Designing a minibinder against the glutamate mutase sigma subunit

The site on the glutamate mutase sigma subunit from Carboxydothermus hydrogenoformans mixes nonpolar and charged side chains on helices with loops rich in glycine and polar groups. A binder has to cover the greasy parts while compensating any polar group that it cuts off from water.

The target sequence is: MKEVNLVLGVIGADVHAIGNKILEYALTNAGFKVHNLGVMVSQEEFVKAALETDAKAVLVSSLYGHGEIDCRGLKEKFIEAGLDDVLLYVGGNLVVGKQDFSEVERKFKAMGFDRVFPPGTMPEEAIKALKEDLGLM

The starting design, a helical minibinder of 88 residues, is: GRFSQEEFEVEIEPIRNALRMLRALIAEFNAAGMTRANYLFVKELFDDARREIAYVKRRNPDDPAVERLRRQAEREYREFLEDARRRQ

Folding the sequences together gives this model.
């Protein structure tokens, strides 16, 4: 059976591991092969892992509200590495304060993310999105 | 920039969300029949919660919201252990 490889991690100077581990568990149970980079992950580490694992999607968490700064330029790095067809997802507490989610989503979509998830999104939503975007059902 | 109550809530809210996810996970495990592997995984996640709260506490030692979160996590862990014992 062909594996569907995913890369998962918490970007930037961020140590929040619980949600990351729960997401890895849920993705693994859904049948994906998960390569979890843990916390405090750099943009370069995401790209390297995606290359080495032939990942079909990279799921980025940002929980300290610095997501815009930490994620800026990431899609460009994927494109430069020849990974423009790899799905990029982002979720967590992406910005400081109570911004309208539609504005946050628009901003991160403009950075090149294929899906943007609001704070507190359950793993089931990410799994549904992956199956839709990868043509698995 | 503006270092406000909003920035403090950003540090706390991910842990609150994680505990909510953990409660949902425990409910699913119980409904399916709690295995030893899943039980140990839940314990690991509560250990992670304790460490993350301690990290926030060191940065915000006098904030009563952090202490309330610590007490909530401890209470939920005790309830998890007691419930697991009853189900054996």
């Amino acid at each position: 059976m062909k594996e569907v490889n995913l890369v998962l991690g918490v970007i930037g100077a961020d140590v929040h591991a619980i949600g990351n581990k729960i997401l890895e568990y849920a993705l693994t149970n859904a049948g994906f092969k998960v390569h979890n980079l843990g916390v405090m992950v750099s943009q370069e580490e995401f790209v390297k892992a995606a290359l080495e694992t032939d990942a079909k999607a990279v799921l980025v968490s940002s929980l300290y509200g610095h997501g815009e700064i930490d994620c800026r330029g990431l899609k460009e790095k994927f494109i430069e590495a020849g990974l423009d067809d790899v799905l990029l997802y982002v979720g967590g507490n992406l910005v400081v304060g109570k911004q309208d989610f539609s504005e946050v989503e628009r901003k991160f979509k403009a950075m090149g993310f294929d899906r943007v998830f609001p704070p507190g999104t359950m793993p089931e939503e990410a799994i549904k999105a992956l199956k839709e975007d990868l043509g698995l059902m | 920039g503006r270092f406000s109550q909003e920035e403090f809530e950003v540090e706390i809210e991910p842990i609150r969300n994680a505990l909510r996810m953990l409660r949902a996970l425990i409910a699913e495990f119980n409904a399916a029949g709690m295995t030893r592997a899943n039980y140990l995984f839940v314990k690991e996640l509560f250990d992670d919660a304790r460490r993350e709260i301690a990290y926030v506490k060191r940065r915000n030692p006098d904030d009563p919201a952090v202490e309330r979160l610590r007490r909530q996590a401890e209470r939920e862990y005790r309830e998890f252990l007691e419930d697991a014992r009853r189900r054996q």

All structures and outcomes here are computed rather than measured, and each effect comes from comparing how a structure prediction model rates the interfaces. At the start, the binder's first helix runs from the target's loops to its Tyr25, while the second lies against target Ile18 and Lys21. Each design is made from the best design so far and compared with it.

The first design changes Glu11 to Tyr in the binder's first helix, and it ranks about the same. The glutamate rests against target Tyr64, and so does the tyrosine. Binder Tyr55 also reaches that ring, while binder Asn17 leaves target Gly120. An aromatic side chain seems to add little here, and the change is not kept.

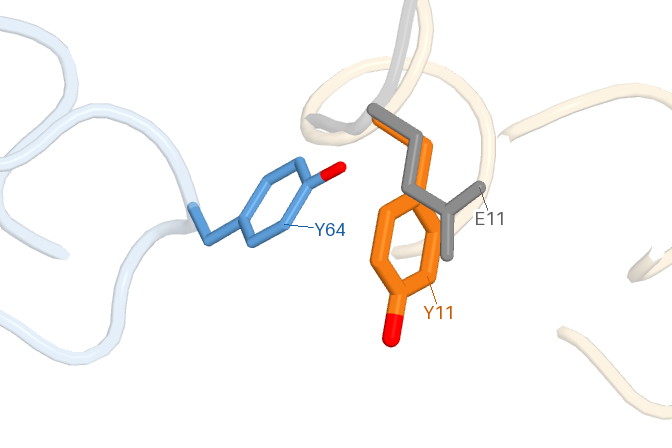
Glu11 to Tyr beside target Tyr64, with the old side chain in gray, the new one in orange and the target in blue. Throughout, dashed lines are the polar contacts of just the one model drawn; the description keeps to bonds found in a majority of the models.

Changing Val10 to Leu, Glu28 to Lys, Ala49 to Val and Glu52 to Tyr makes predicted affinity fall sharply. Beforehand, Val10 sits against target Tyr64 and Val96, and Glu52, on the second helix, hydrogen bonds to the backbone of target Ala17. The model cannot place the altered binder reliably, so there are no new contacts to interpret and no single change to blame.

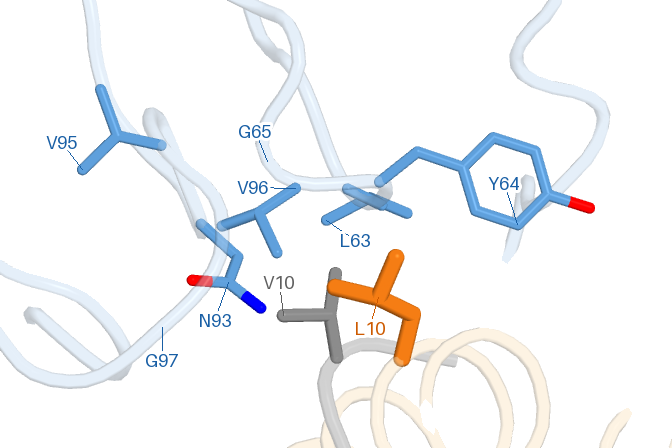
Val10 to Leu among target Tyr64, Asn93 and Val96.

With Arg20 to Ser, Met21 to His and Asn38 to Leu, the design ranks lower. Serine gives up the arginine's hydrogen bond to the backbone of target Gly120, although His21 now bonds there, and Leu38 settles against target Tyr25. Putting a polar ring in place of methionine beside target Met122 may be costly, but the effects cannot be separated.

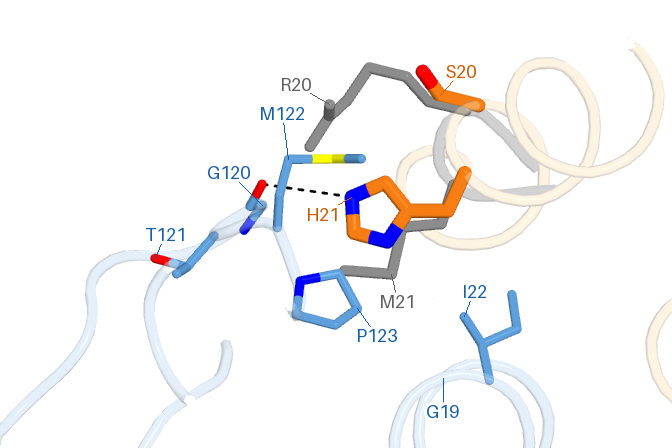
Met21 to His and Arg20 to Ser near target Gly120 and Met122.

On its own, Met21 to Ile lowers predicted affinity. Isoleucine keeps the contact with target Met122 and adds target Ile22, while binder Pro14 draws away from target His16. The contacts do not readily explain the loss. One possibility is that a side chain branched next to the backbone fits this part of the first helix poorly.

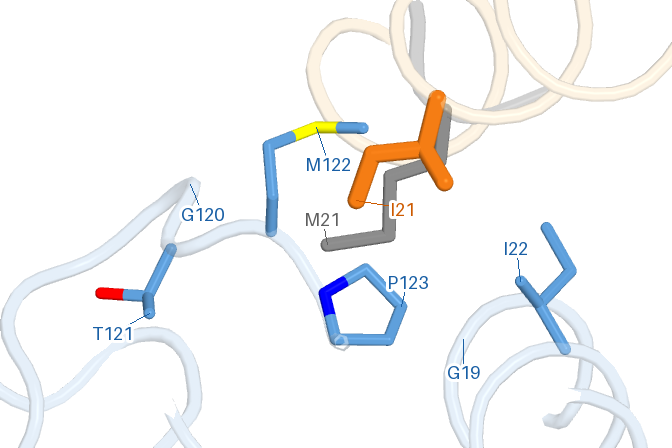
Met21 to Ile with target Ile22 and Met122.

A design combining Glu11 to His, Ala18 to Phe, Asp48 to Thr and Glu52 to Phe is far less likely to bind, by the model. Binder Ala18, Asp48 and Glu52 all originally touch target Ile18, and Asp48 forms a salt bridge with target Lys21. No dependable arrangement emerges afterward. Crowding by the new rings and the loss of the acidic groups are both plausible causes.

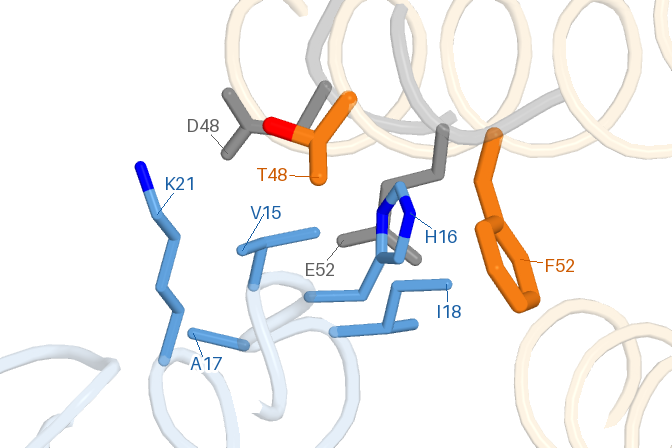
Glu52 to Phe and Asp48 to Thr near target His16, Ile18 and Lys21.

Along the first helix, Glu7 to Leu, Val10 to Ile, Glu11 to Leu and Phe29 to Trp are together expected to hurt a great deal. Ile10 and Trp29 keep their predecessors' partners, Leu7 only grazes target Val96, and position 11 trades target Tyr64 for a hydrogen bond from its backbone to target His16. Binder Leu25 loses target Tyr25, and binder Leu45 loses target Ile18. The added greasy bulk may shift the fit, though the contacts hardly account for so large a drop.

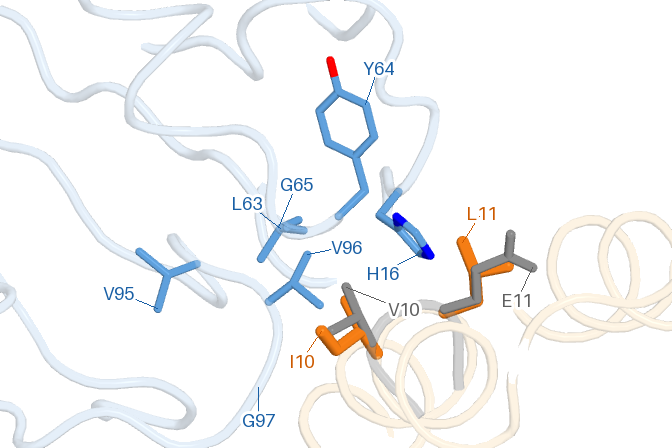
Val10 to Ile and Glu11 to Leu beside target His16, Tyr64 and Val96.

Predicted affinity falls with Asp48 to Phe in the second helix. The ring lies against target Ala17, Ile18 and Lys21, but it cannot replace the aspartate's salt bridge to that lysine. Binder Pro14 and Glu52 also lose some packing. This suggests that pairing the charge is worth more here than covering extra surface.

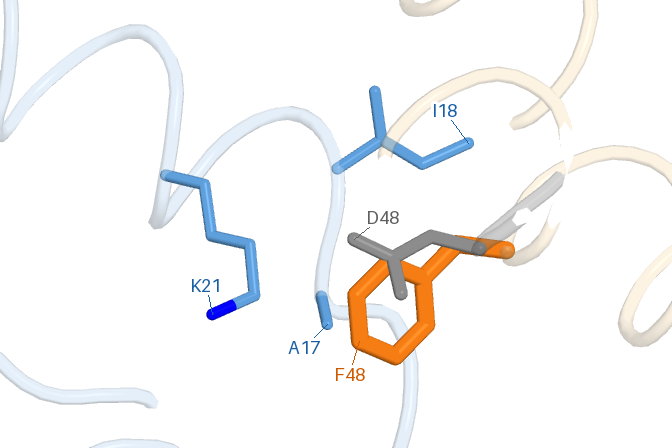
Asp48 to Phe with target Ala17, Ile18 and Lys21.

Near the beginning of the first helix, Glu6 to His ranks lower. Glutamate lies along target Val96 and Gly97, whereas histidine holds only the valine. Contacts come and go elsewhere too, including the loss of binder Phe41 against target Lys21, so the cause is unclear. The starting design remains the best design so far.

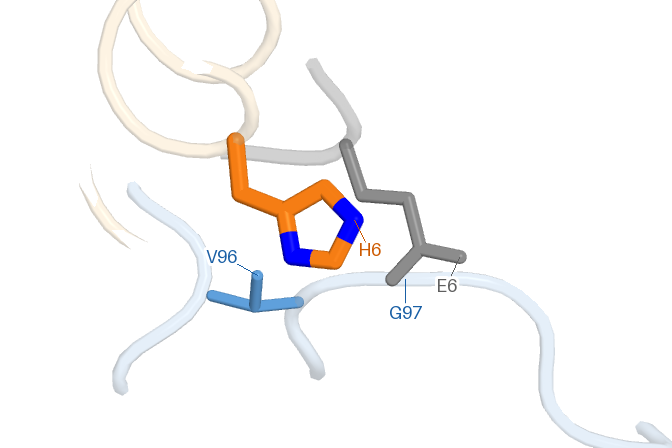
Glu6 to His beside target Val96 and Gly97.

Changing Pro14 to His raises predicted affinity. Histidine keeps the proline's contacts with target His16 and Leu63 but leaves target Asn93, which binder Val10 now touches. Binder Glu11 gains a hydrogen bond to target His16. Proline lacks the backbone NH that a helix normally uses, so removing it may let the first helix sit better against these loops. The change is carried forward.

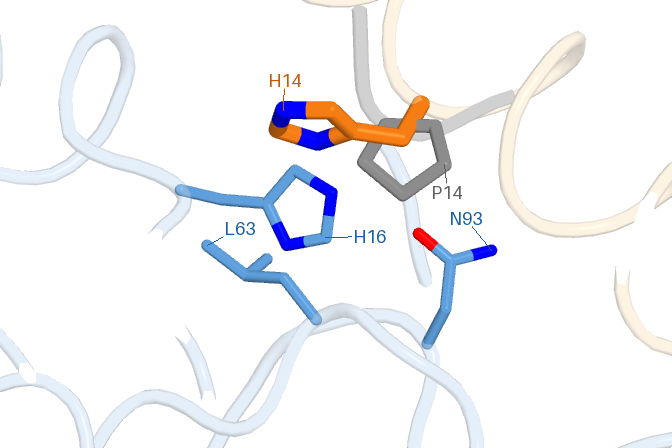
Pro14 to His among target His16, Leu63 and Asn93.

Adding Glu6 to Asn, Ala24 to His, Phe29 to Tyr and Leu45 to Val leaves predicted affinity about level. His24 reaches target Met122 and hydrogen bonds to target Glu124. The shorter Val45 keeps target Ile22 but lets go of target Ile18 and Lys21. Gains and losses may cancel, and none of these changes is kept.

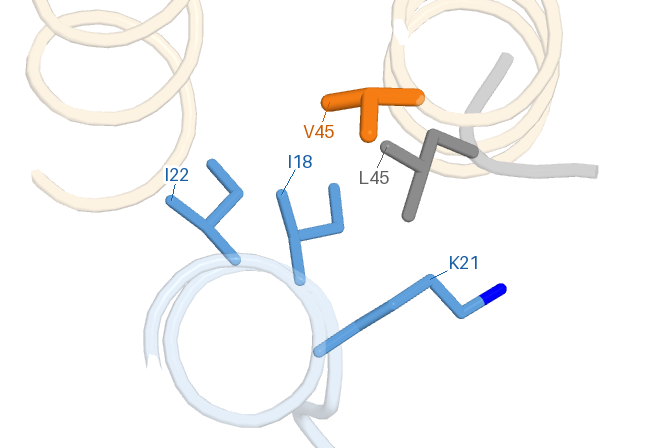
Leu45 to Val with target Ile18, Lys21 and Ile22.

With Glu11 to Asn, His14 to Thr and Ala18 to Ser, the binder is far more likely to bind, by the model. Thr14 retains the histidine's packing and adds hydrogen bonds to target Asn93 and the backbone of target Leu63. Asn11 keeps the bond to target His16 and nestles against both that residue and target Tyr64. Ser18 touches target Ile18 as alanine does.

Short polar side chains probably suit these loops because they can approach closely while satisfying the groups that they bury. The credit belongs to the set, since no change is tested alone, and all three enter the best design so far.

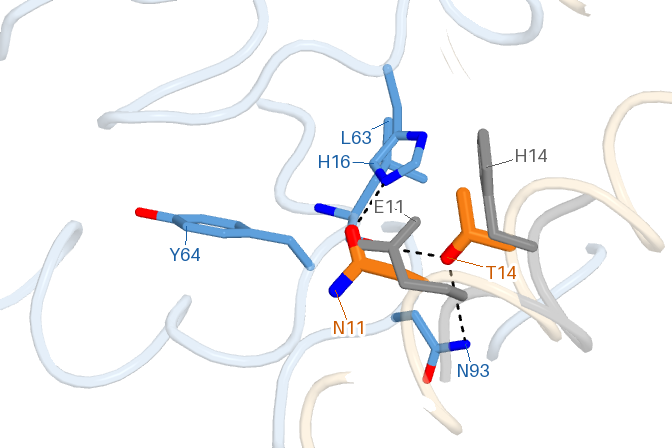
His14 to Thr and Glu11 to Asn among target His16, Leu63, Tyr64 and Asn93.

Farther along the first helix, Leu25 to Val makes little difference to the ranking. Valine still meets target Ile22 but falls short of target Tyr25, which gains a hydrogen bond from binder Asn38. Binder Thr14 loses its bond to target Asn93. The position appears to tolerate a smaller nonpolar residue, but leucine stays.

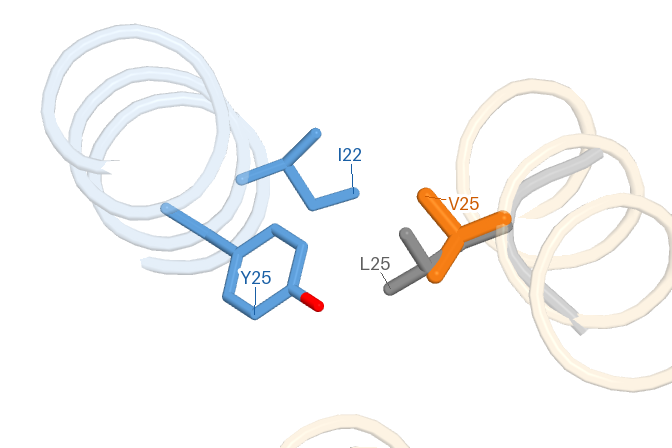
Leu25 to Val beside target Ile22 and Tyr25.

Together, Glu13 to Asp, Ala24 to Val, Glu28 to Gln and Phe29 to Ile are expected to help slightly. Asp13 preserves a hydrogen bond to target Asn93, and Val24 makes fuller contact with target Met122 than alanine does. Ile29 stays on target Tyr25, where binder Asn38 now packs and hydrogen bonds. Gln28 turns a repulsion from target Glu124 into a hydrogen bond. That is chemically sensible, though its share of the small gain is unknown. All four changes are carried forward.

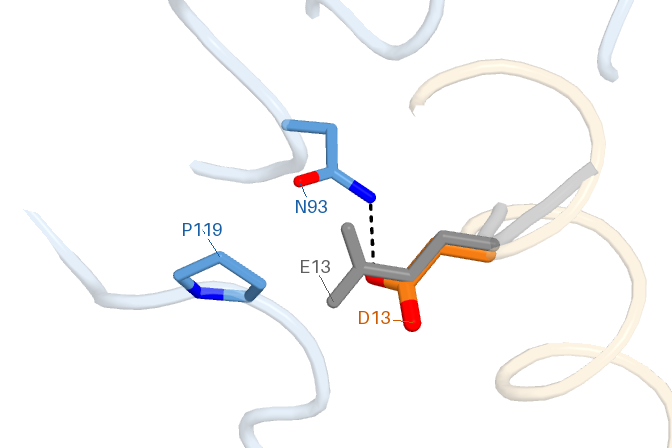
Glu13 to Asp near target Asn93 and Pro119.

The ranking holds about steady with Asn11 to Gln, Asp13 to Glu and Met21 to Leu. Gln11 still bonds to target His16 but loses the asparagine's packing, and Glu13 merely brushes target Asn93. Leu21 touches target Met122 without the methionine's reach to target Gly19 and Ile22. The sparser contacts bring no clear penalty, and the best design so far is unchanged.

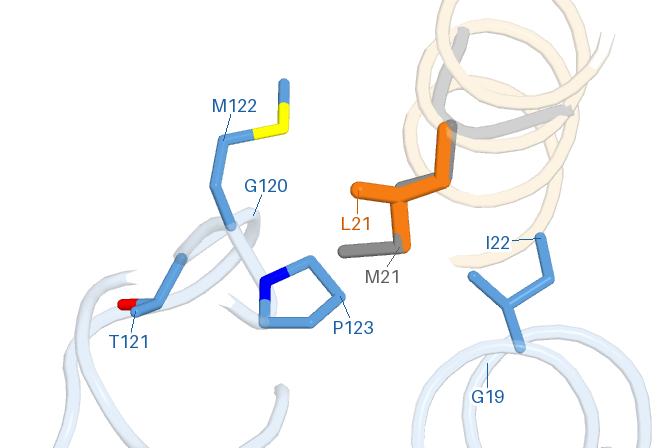
Met21 to Leu with target Gly19, Ile22 and Met122.

As a single change, Glu52 to Tyr ranks far lower. The glutamate hydrogen bonds to target His16 and to the backbone of target Ala17 and Ile18, where a target helix begins. Exposed backbone NH groups at such a spot are natural partners for a carboxylate. Tyrosine stays against target His16 but loses the bonds to the target backbone, and binder Glu7 and Asn11 lose hydrogen bonds too. Glu52 thus appears to be an anchor, which fits the steep falls in both earlier designs that put a ring there, and it is retained.

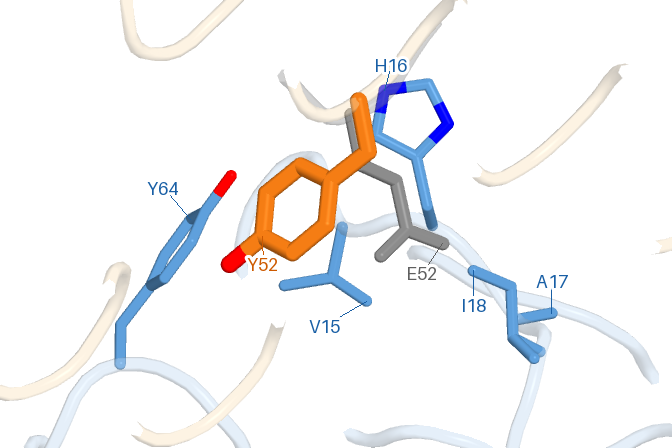
Glu52 to Tyr beside target His16, Ala17 and Ile18.

A design with Glu6 to Ala, Met21 to Leu, Ala32 to Arg and Asn38 to Gln has much the same predicted affinity. Position 6 only skims the target before and after, and position 32 makes no lasting contact. Leu21 again keeps just target Met122, while Gln38 preserves the hydrogen bond to target Tyr25 without the packing. These changes seem peripheral or mild, and they are set aside.

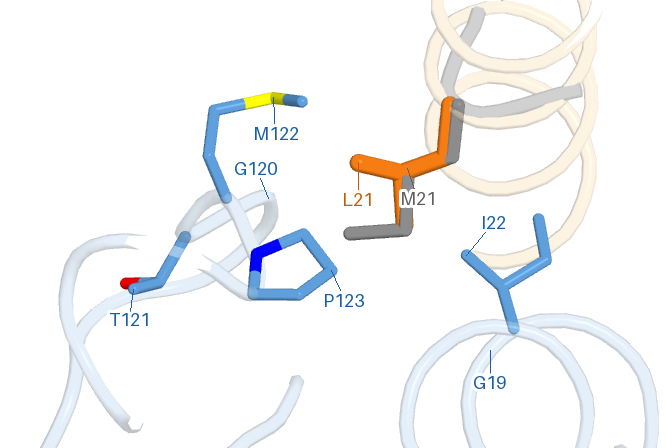
Met21 to Leu near target Gly120, Thr121 and Met122.

Combining Met21 to Leu, Asn38 to Gln, Tyr39 to Phe and Glu67 to Ala leaves the ranking essentially unmoved, so they are not adopted. Leu21 and Gln38 behave as before, and neither position 39 nor position 67, on the third helix, steadily engages the target. Leucine at 21 is tolerated in each combination tried. That fits the idea that isoleucine's branching is the trouble, although the surrounding sequences differ.

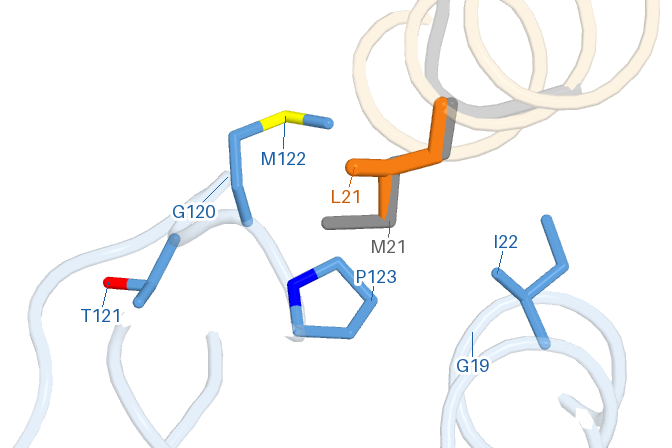
Met21 to Leu among target Ile22, Met122 and Pro123.

The best design overall carries Asn11, Asp13, Thr14, Ser18, Val24, Gln28 and Ile29. It ranks far higher than the start, and its interface is predicted with confidence.

Its sequence is: GRFSQEEFEVNIDTIRNSLRMLRVLIAQINAAGMTRANYLFVKELFDDARREIAYVKRRNPDDPAVERLRRQAEREYREFLEDARRRQ

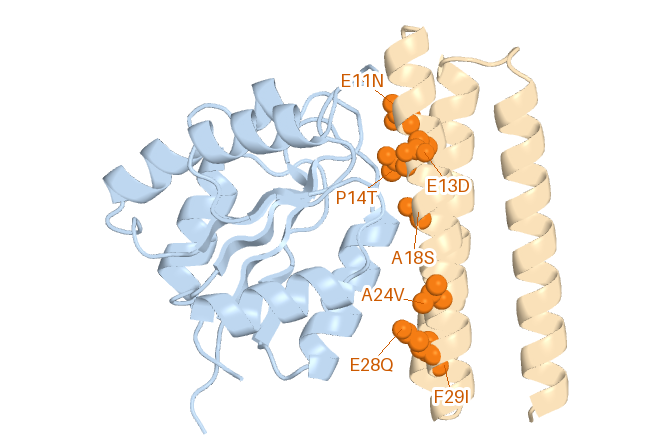
The whole final complex, with the target in pale blue, the binder in pale orange and side chains that differ from the start as orange spheres.

Against this target, the predictions favor compact polar side chains facing the loops, with binder Asn11 at target His16 and binder Thr14 at target Leu63 and Asn93, alongside a small residue at binder position 18. On the second helix they favor acids: Glu52 at the backbone of target Ala17 and Ile18, and Asp48, accompanied by Glu44, at target Lys21. Nonpolar residues at binder positions 21, 24, 25, 29, 41 and 45 cover target Ile18, Ile22, Tyr25 and Met122, with some latitude in size, and neutral Gln28 appears to suit target Glu124.

The predictions disfavor aromatic rings at binder positions 48 and 52, proline at 14, isoleucine at 21 and histidine at 6. Above all, they argue against trading a well-placed hydrogen bond or salt bridge for nonpolar bulk.